Antibody edits against a clostridial YlxR domain-containing protein

Target, the YlxR domain-containing protein from Clostridia: MSQKKSSDNFKKPMRRCIGCMESKPKDELVRIAYYEGDLTVDASGRAKGRGVYLCRNAECMELAQKKNALQRNFKTNFDKETINRIFEELRHVE

Starting antibody Fv, with heavy and light chains each numbered sequentially: VH: QVQLQESGPGLVKPSETLSLTCTVSGYPIDDDDQYGWIRQPPGKGLEWIGSIIHVEFTGYNPSLKTRVTISVDTSKNQFSLKLSSVTAADTAVYYCARRGEIVDPYGEPSGNAFDIWGQGTMVTVSS VL: QSALTQPPSASGSPGQSVTISCTGTSSDIGRSYVVSWYQQHPGKAPKLMIYEVSKRPSGVPDRFSGSKSGNTASLTVSGLQAEDEADYYCSSRASFLRRVFGGGTKLTVL

Predicted structure:
């Protein structure tokens, strides 16, 4: 394996969870993207637009929903149906 | 600038409830910050009691969980600690603290930690 | 007992470097990105010195540095000065909203 060196220069990018506000490696978080009016749960990490990140646990999802974290971070007043859809999708992300 | 100040009785009788309030000034209590209570018995180390975020999400030290309640009063910009059924072992300096967003020297958000502390208040549990 | 283990004391002469260790488990130190260090002078509140393992808040001298290897986080104080004599505590995340502190290290400047 070419990756056995402990001195590999690849850095893990860090992001803040919008629920609990703790920093974690980006690959441990779920990205939610906002582009041209559309919110998407971005499982691949490749969706266009500005992204925010959330822990993959029920506590952070519930907290983010209750404190309106998506609306606050995107500075957009999403309707309740849209927010409920996004958090339902989040609960099914592996 | 944000400041935190503990208030409450300095003397509490055994078996009663210790009740403290932390007043936050200079900034409204933010849904993104965590607000916590940490205590330090005389001559001993720091012990985290509990934290609260967004008025209803709490985490408590398992050793104290059955006796502790932390709450927020946004209208007064305060958060509070209640510790029931106290004994002499609960004698300590009690600190309130904010775990909030840290800005690096270049003005950029970079992390989160207990960056603002109250001065502490001594609570003695004695007859 | 504390979940994080620190030596009870450390010492050094002015100008030397001293390293204080903080050992925990894989979950509270090894995989944690939120290790912090606090300095406490007698009679005063703790002051944040290091956050997120190795970052320094504004106003903390660059002679304070943090690192982590395996399940051990470390605070290094270089160019030791008399004012560095204090108690030092590490802290990390135990679980959602839960924090733990180390038992503390009394740093003496000889």
């Amino acid at each position: 394996m070419s990756q056995k060196k402990s001195s590999d220069n690849f850095k893990k990018p860090m992001r803040r969870c919008i629920g609990c506000m703790e920093s974690k490696p980006k690959d441990e978080l779920v990205r939610i993207a906002y582009y041209e009016g559309d919110l998407t749960v971005d499982a691949s990490g490749r969706a266009k637009g500005r992204g925010v990140y959330l822990c993959r646990n029920a506590e952070c999802m519930e907290l983010a929903q209750k404190k309106n974290a998506l609306q606050r971070n995107f500075k957009t007043n999403f309707d309740k149906e849209t927010i409920n859809r996004i958090f339902e999708e989040l609960r099914h992300v592996e | 600038q944000v400041q935190l100040q503990e208030s409450g009785p300095g003397l509490v009788k055994p078996s009663e409830t210790l009740s403290l309030t932390c007043t936050v000034s200079g900034y409204p209590i933010d849904d993104d910050d965590q607000y916590g209570w940490i205590r330090q018995p005389p001559g001993k180390g720091l012990e985290w009691i509990g934290s609260i975020i967004h008025v209803e999400f709490t985490g408590y030290n398992p050793s104290l969980k059955t006796r502790v309640t932390i709450s927020v009063d946004t209208s007064k910009n305060q958060f509070s600690l209640k510790l029931s059924s106290v004994t002499a072992a609960d004698t300590a300096v009690y600190y309130c603290a904010r775990r909030g967003e840290i800005v690096d020297p270049y003005g950029e958000p970079s992390g989160n930690a207990f960056d603002i502390w109250g001065q502490g208040t001594m609570v003695t549990v004695s007859s | 007992q504390s979940a994080l283990t620190q030596p009870p004391s450390a010492s050094g002469s002015p100008g030397q470097s001293v390293t204080i260790s903080c050992t925990g488990t894989s979950s509270d130190i090894g995989r944690s990105y939120v290790v912090s260090w606090y300095q406490q002078h007698p009679g005063k509140a703790p002051k944040l010195m290091i956050y997120e393992v190795s970052k320094r808040p504004s106003g903390v001298p660059d002679r304070f540095s943090g690192s982590k290897s395996g399940n051990t986080a470390s605070l290094t104080v270089s160019g030791l000065q008399a004012e560095d004599e204090a108690d030092y505590y590490c802290s990390s995340r135990a679980s959602f909203l839960r924090r733990v502190f180390g038992g503390g290290t009394k740093l003496t400047v000889l």

All structures and changes in binding below came from computation, not experiment.

1. The first mutant was heavy Y35R+H54Y+G59K+R99G. Heavy H54 had rested against target L63, K66 and K67 and hydrogen-bonded to the K66 backbone. Heavy R99 grazed target E22, while Y35 and G59 had no steady contact. The set was predicted to weaken binding greatly and was dropped. No reliable pose emerged, so no single edit could be blamed.

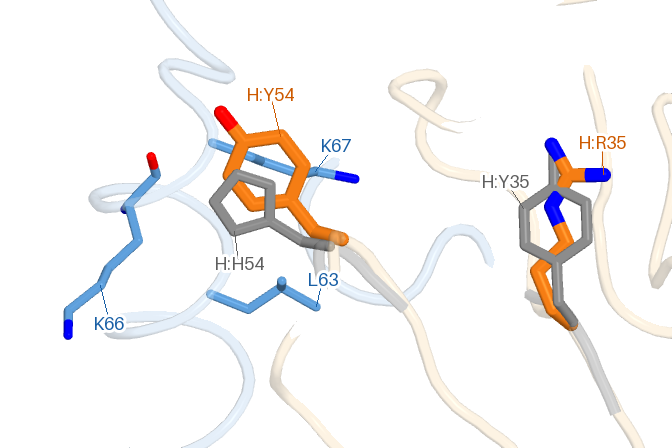
Heavy H54Y and Y35R overlaid on the parent pose near target L63, K66 and K67, with old side chains gray, new ones orange and target residues blue. Here and below, any dashes link polar atoms that lie close in one sampled model; some don't hold up in repeat predictions, and the text doesn't count them.

2. Heavy D31P replaced a CDR-H1 aspartate that lay against target K67. This edit was predicted to strengthen binding, and the mutant became the parent sequence. Proline kept the K67 contact and also reached target R72. Its ring probably suited the hydrocarbon stems of these basic side chains, and may have stiffened the loop.

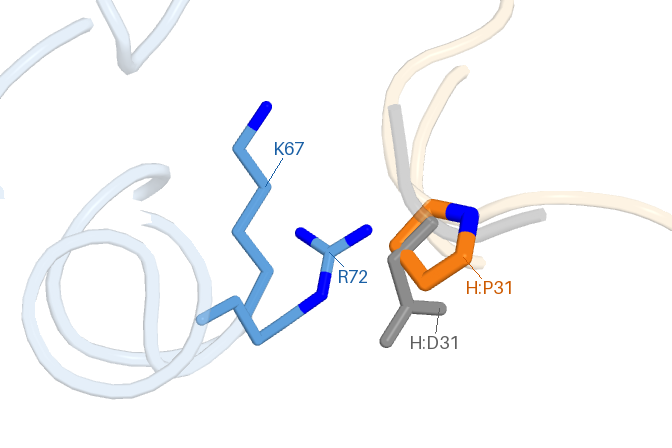
Heavy D31P with target K67 and R72.

3. Heavy P31S exchanged that proline, seated against target K67 and R72, for serine. Binding was predicted to diminish sharply, so proline stayed. Serine made no steady contact, heavy D30 lost its salt bridge to target R72, and heavy D32 came off target M21. Those losses suggested that position 31 helped hold its neighbors in place.

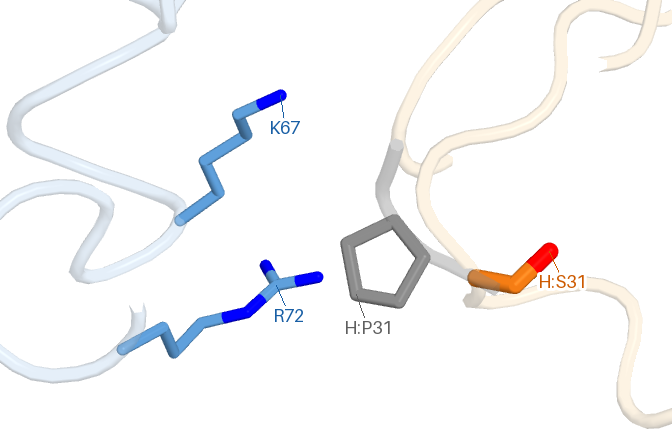
Heavy P31S with target K67 and R72.

4. In CDR-H3, heavy P109G altered a residue that only brushed target R16. It was predicted to weaken binding and was not kept. Glycine just grazed target S23. Such faint contacts explained little, though added loop flexibility may have been costly.

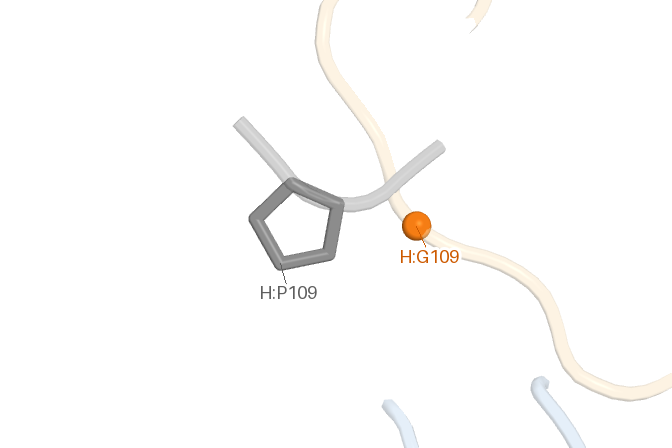
Heavy P109G, with the old binder overlaid on the new pose.

5. Next came heavy D32S+F57L with light E52I+R99F. Heavy D32 had touched target M21 and formed salt bridges with K67 and R72, and heavy F57 covered target E62, L63 and K66. Light E52 hydrogen-bonded to target S23, and light R99 paired with target E22. The mutant was predicted to diminish binding substantially and was discarded. The pose moved: heavy S32 and light F99 barely reached the target, heavy L57 held only L63, and heavy D30 and P31 lost their contacts. Light I52 met target F10 and M14, but this and new polar contacts elsewhere apparently could not replace the lost charge pairs and aromatic surface.

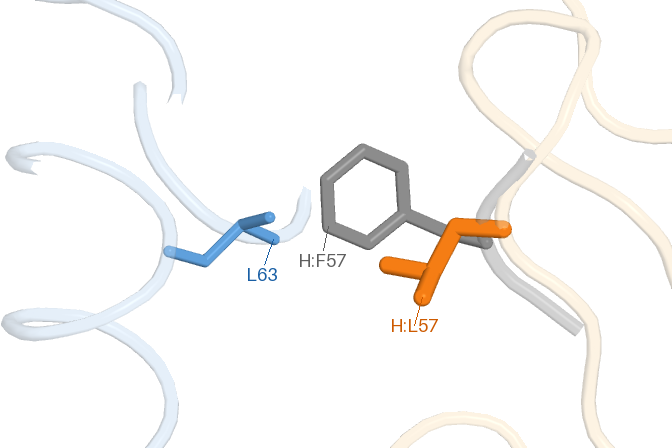
Heavy F57L with target L63, the old binder overlaid on the new pose.

6. Heavy F57N+R99Y was combined with light R93W. Heavy F57 had lain across target E62, L63 and K66, heavy R99 skimmed M21 and E22, and light R93 formed a salt bridge with E22, close to the like-charged K24. Together the edits were predicted to weaken binding severely, leaving the parent sequence unchanged. The complex could not be modelled reliably. Losing both an aromatic contact and positive charge near E22 was a plausible cause.

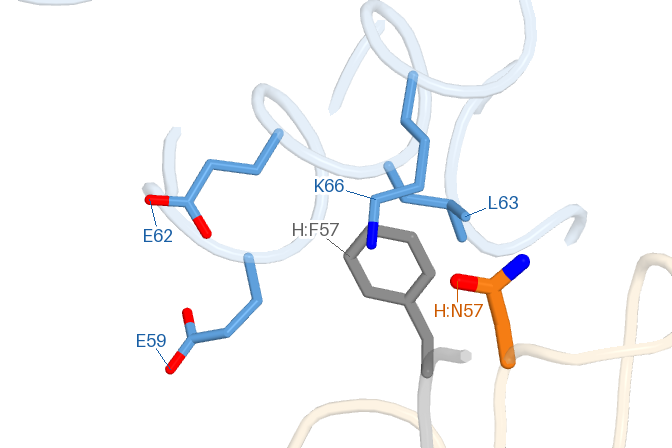
Heavy F57N with target E59, E62, L63 and K66.

7. Heavy P109E put an acid in place of the proline that brushed target R16. Binding was predicted to stay about the same, and proline was retained. The glutamate did form a salt bridge with R16, but the cost of shedding water or freeing the loop may have cancelled the gain.

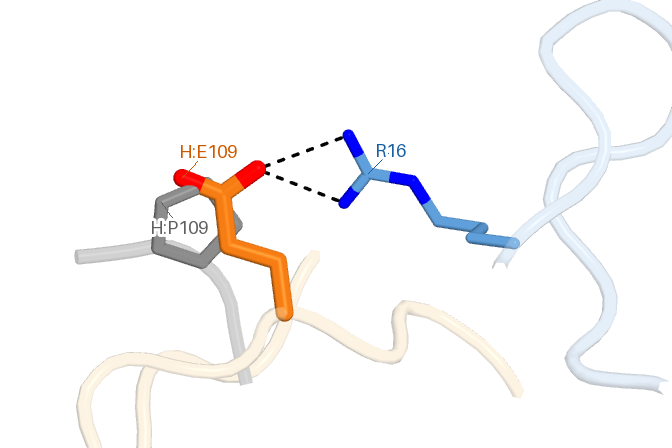
Heavy P109E with target R16.

8. The mutant heavy D30N+Q34G+I53L+F57W spanned CDR-H1 and CDR-H2. D30 had paired with target R72, Q34 grazed C20 and E22, I53 touched L63, and F57 covered E62, L63 and K66. These edits were predicted to diminish binding and were set aside. Heavy N30 and G34 made no steady contact, and although L53 added target C20, both W57 and the unedited H54 let go of target K66. A looser hold on that helix may have contributed.

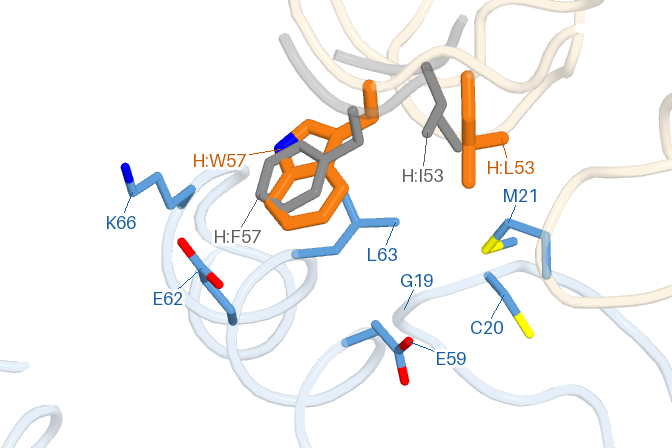
Heavy F57W and I53L with target C20, E62, L63, K66 and their neighbors.

9. In heavy P28S+P31D+D33E+Q34E, only P31 had made firm contact, against target K67 and R72. Q34 skimmed target C20 and E22, and P28 and D33 touched nothing steadily. The combination was predicted to weaken binding drastically and was rejected. No dependable pose remained to inspect, though removing both prolines may have unsettled CDR-H1.

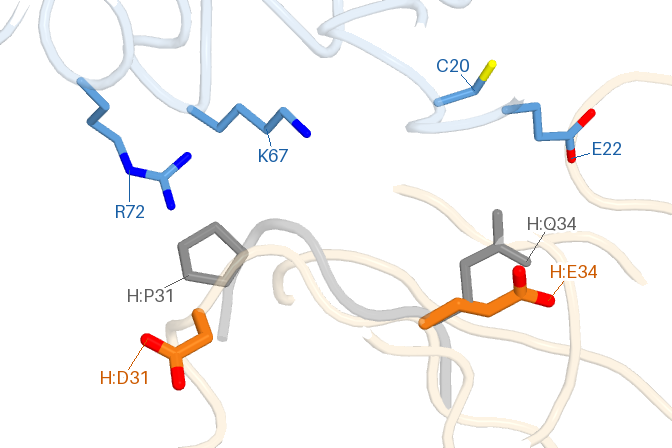
Heavy P31D and Q34E overlaid on the parent pose near target C20, E22, K67 and R72.

10. Heavy D32L changed only the aspartate that touched target M21 and paired with K67 and R72. On its own, it was predicted to diminish binding greatly, so D32 stayed. There was no trustworthy pose. Leucine is similar in size but uncharged, which suggested that this basic patch needed the carboxylate.

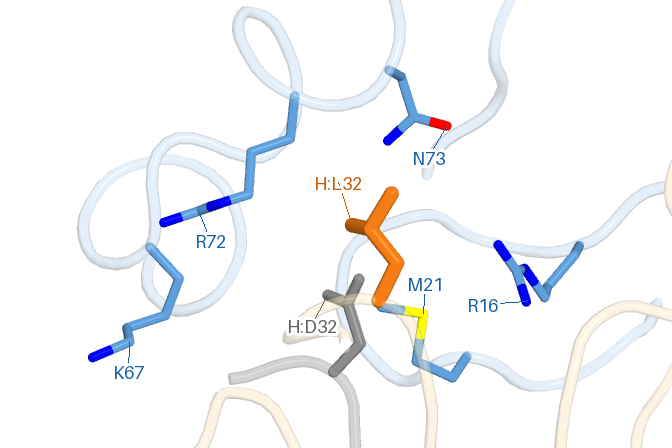
Heavy D32L with target R16, M21, K67, R72 and N73.

11. Heavy D30H+P31H+H54Y came with light F96R. Heavy D30 had paired with target R72, P31 lay against K67 and R72, and H54 met L63, K66 and K67. Light F96 sat on target E59, C60 and L63. Binding was predicted to weaken markedly, and the parent sequence stood. The pose was too uncertain to read, but arginine may have been a poor fit for the partly hydrophobic site around C60 and L63.

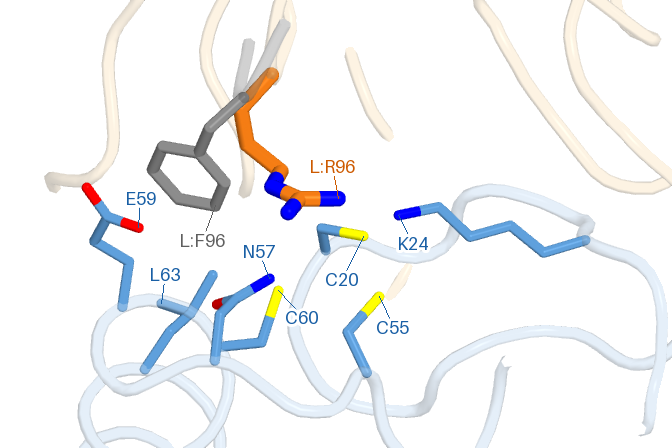
Light F96R with target E59, C60, L63 and their neighbors.

12. This mutant joined heavy S110D, at a position without steady contact, to light V34S, where valine had pressed against target E22. The pair was predicted to boost binding and gave the new parent sequence. Light S34 hydrogen-bonded to E22, heavy R99 gained a salt bridge to it, and light F96 reached target C20, while heavy D110 made no steady contact. More polar surroundings probably suited E22, although neither edit was tried alone.

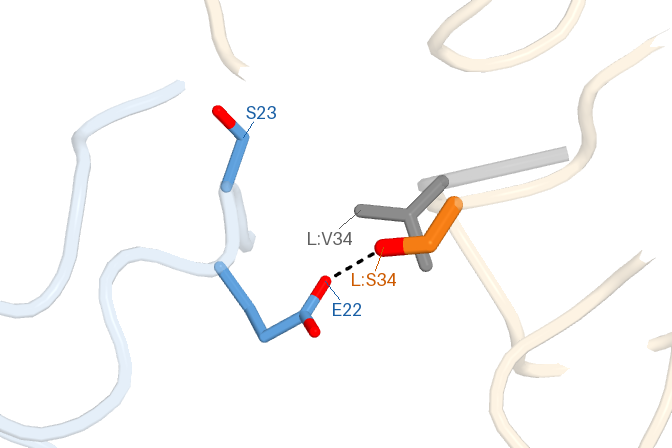
Light V34S with target E22 and S23.

13. Heavy P31D restored the starting aspartate in place of the proline touching target K67 and R72. The reversal was predicted to weaken binding, so P31 remained. Aspartate held only K67, mirroring mutant 2. Even beside these basic residues, shape seemed to count for more than negative charge.

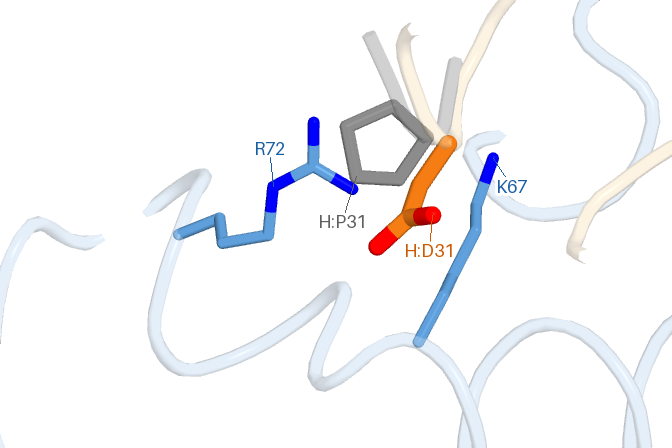
Heavy P31D with target K67 and R72.

14. Heavy P28S+E101R+I102V was paired with light R93K. Heavy E101 had formed a salt bridge with target R16, light R93 lay against target E22, and heavy P28 and I102 had no steady contact. The edits were predicted to strengthen binding and were all carried forward. Heavy S28 and V102 stayed off the target, while heavy R101 and light K93 sat near like charges, R16 and K24 respectively. Light S34 lost its E22 hydrogen bond and light F96 left C20. However, heavy D110 and light E52 now paired with R16, which may have outweighed these costs, though the contacts gave no clear explanation.

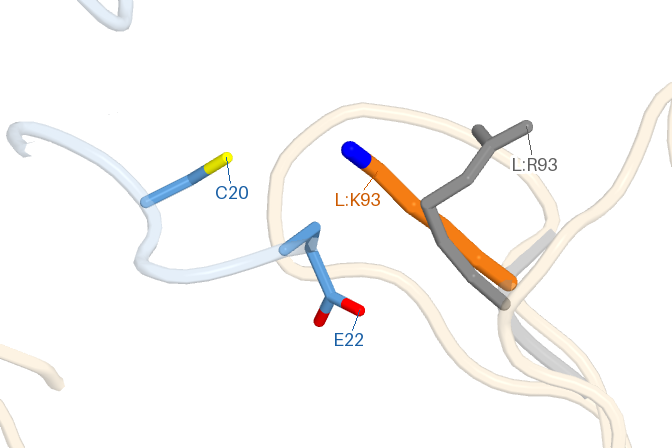
Light R93K with target C20 and E22.

15. Heavy G111Y and light S34H enlarged small residues that had grazed target R16 and E22, respectively. This was predicted to diminish binding steeply, and neither edit was kept. Heavy Y111 found no steady contact, while light H34 met target S23 and hydrogen-bonded to its backbone. The pose shifted, giving heavy R99 backbone hydrogen bonds and light K93 a salt bridge to E22, but pulling heavy H54 off K66. The added bulk may have pushed the antibody out of position.

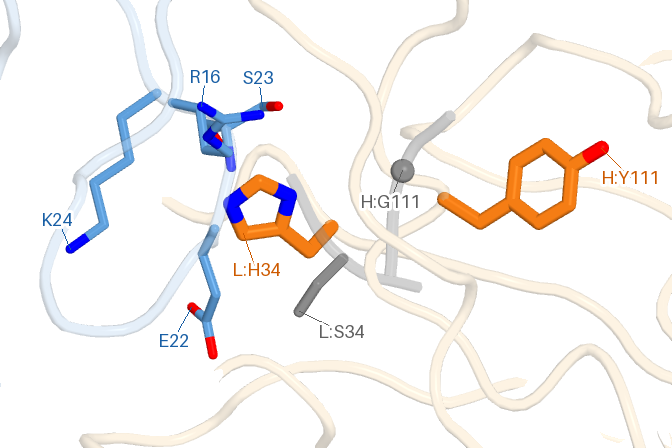
Light S34H and heavy G111Y with target R16, E22, S23 and K24.

16. In heavy Q34E+H54E+N112Y, Q34 had skimmed target C20 and E22, H54 had touched K66 and K67 and hydrogen-bonded to the K66 backbone, and N112 had brushed R16, C20, M21 and E22. The mutant was predicted to boost binding and replaced the parent sequence. Neither glutamate made steady contact, but heavy Y112 settled against target R16 and M21, and heavy V55 took over K66 and K67. The salt bridges of heavy D30 and E56 were lost, as was the contact between heavy P31 and target K67, and light K55 came near the like-charged R16. Tyrosine suits both arginine and methionine, so better packing was a plausible reason, though no edit was isolated.

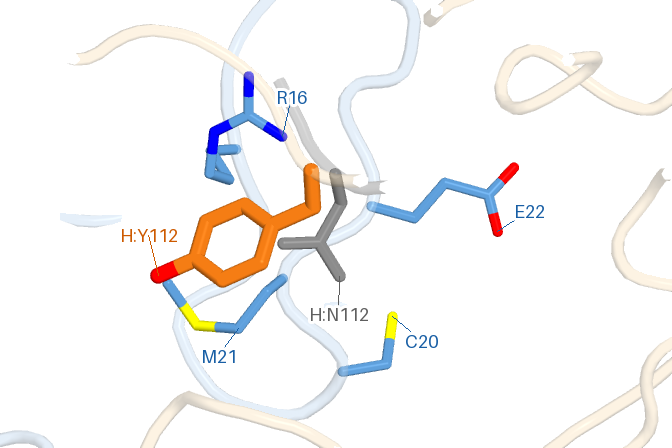
Heavy N112Y with target R16, C20, M21 and E22.

Mutant 16 was the best overall, with a confidently modelled interface and predicted binding far stronger than at the start. It carried heavy P28S+D31P+Q34E+H54E+E101R+I102V+S110D+N112Y and light V34S+R93K.

Final sequence: VH: QVQLQESGPGLVKPSETLSLTCTVSGYSIDPDDEYGWIRQPPGKGLEWIGSIIEVEFTGYNPSLKTRVTISVDTSKNQFSLKLSSVTAADTAVYYCARRGRVVDPYGEPDGYAFDIWGQGTMVTVSS VL: QSALTQPPSASGSPGQSVTISCTGTSSDIGRSYSVSWYQQHPGKAPKLMIYEVSKRPSGVPDRFSGSKSGNTASLTVSGLQAEDEADYYCSSKASFLRRVFGGGTKLTVL

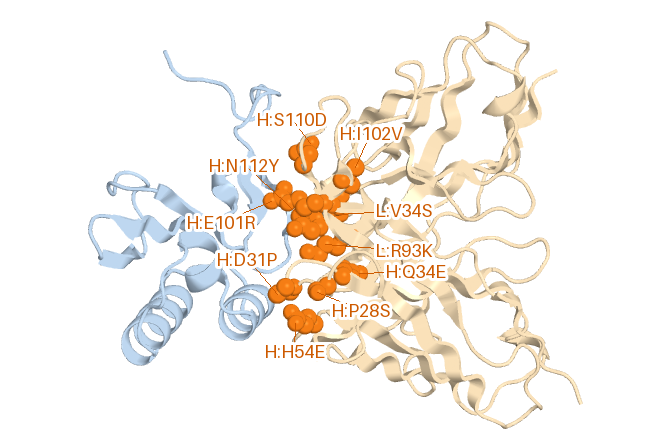
The final complex, with the target pale blue, the binder pale orange and side chains that differ from the start as orange spheres.

The predictions favored an acid at heavy 32 facing target K67 and R72, with proline beside it at heavy 31, the positions best supported by single edits. Along the target's helical stretch from E59 to K67, the best model used hydrophobic side chains: heavy I53, V55 and F57, and light F96. On the strands, it placed aromatics at heavy 112 against R16 and M21 and at light 33 against M14, K24 and P25. Light E52 supplied an acid for target R16, and light K93 a base for target E22.

The predictions disfavored leucine at heavy 32, serine or aspartate at heavy 31, and glycine at heavy 109. Replacing heavy F57 or light F96, or adding bulk at heavy 111 and light 34, also fared poorly, though only in combined edits. An extra salt bridge alone was not enough to strengthen predicted binding.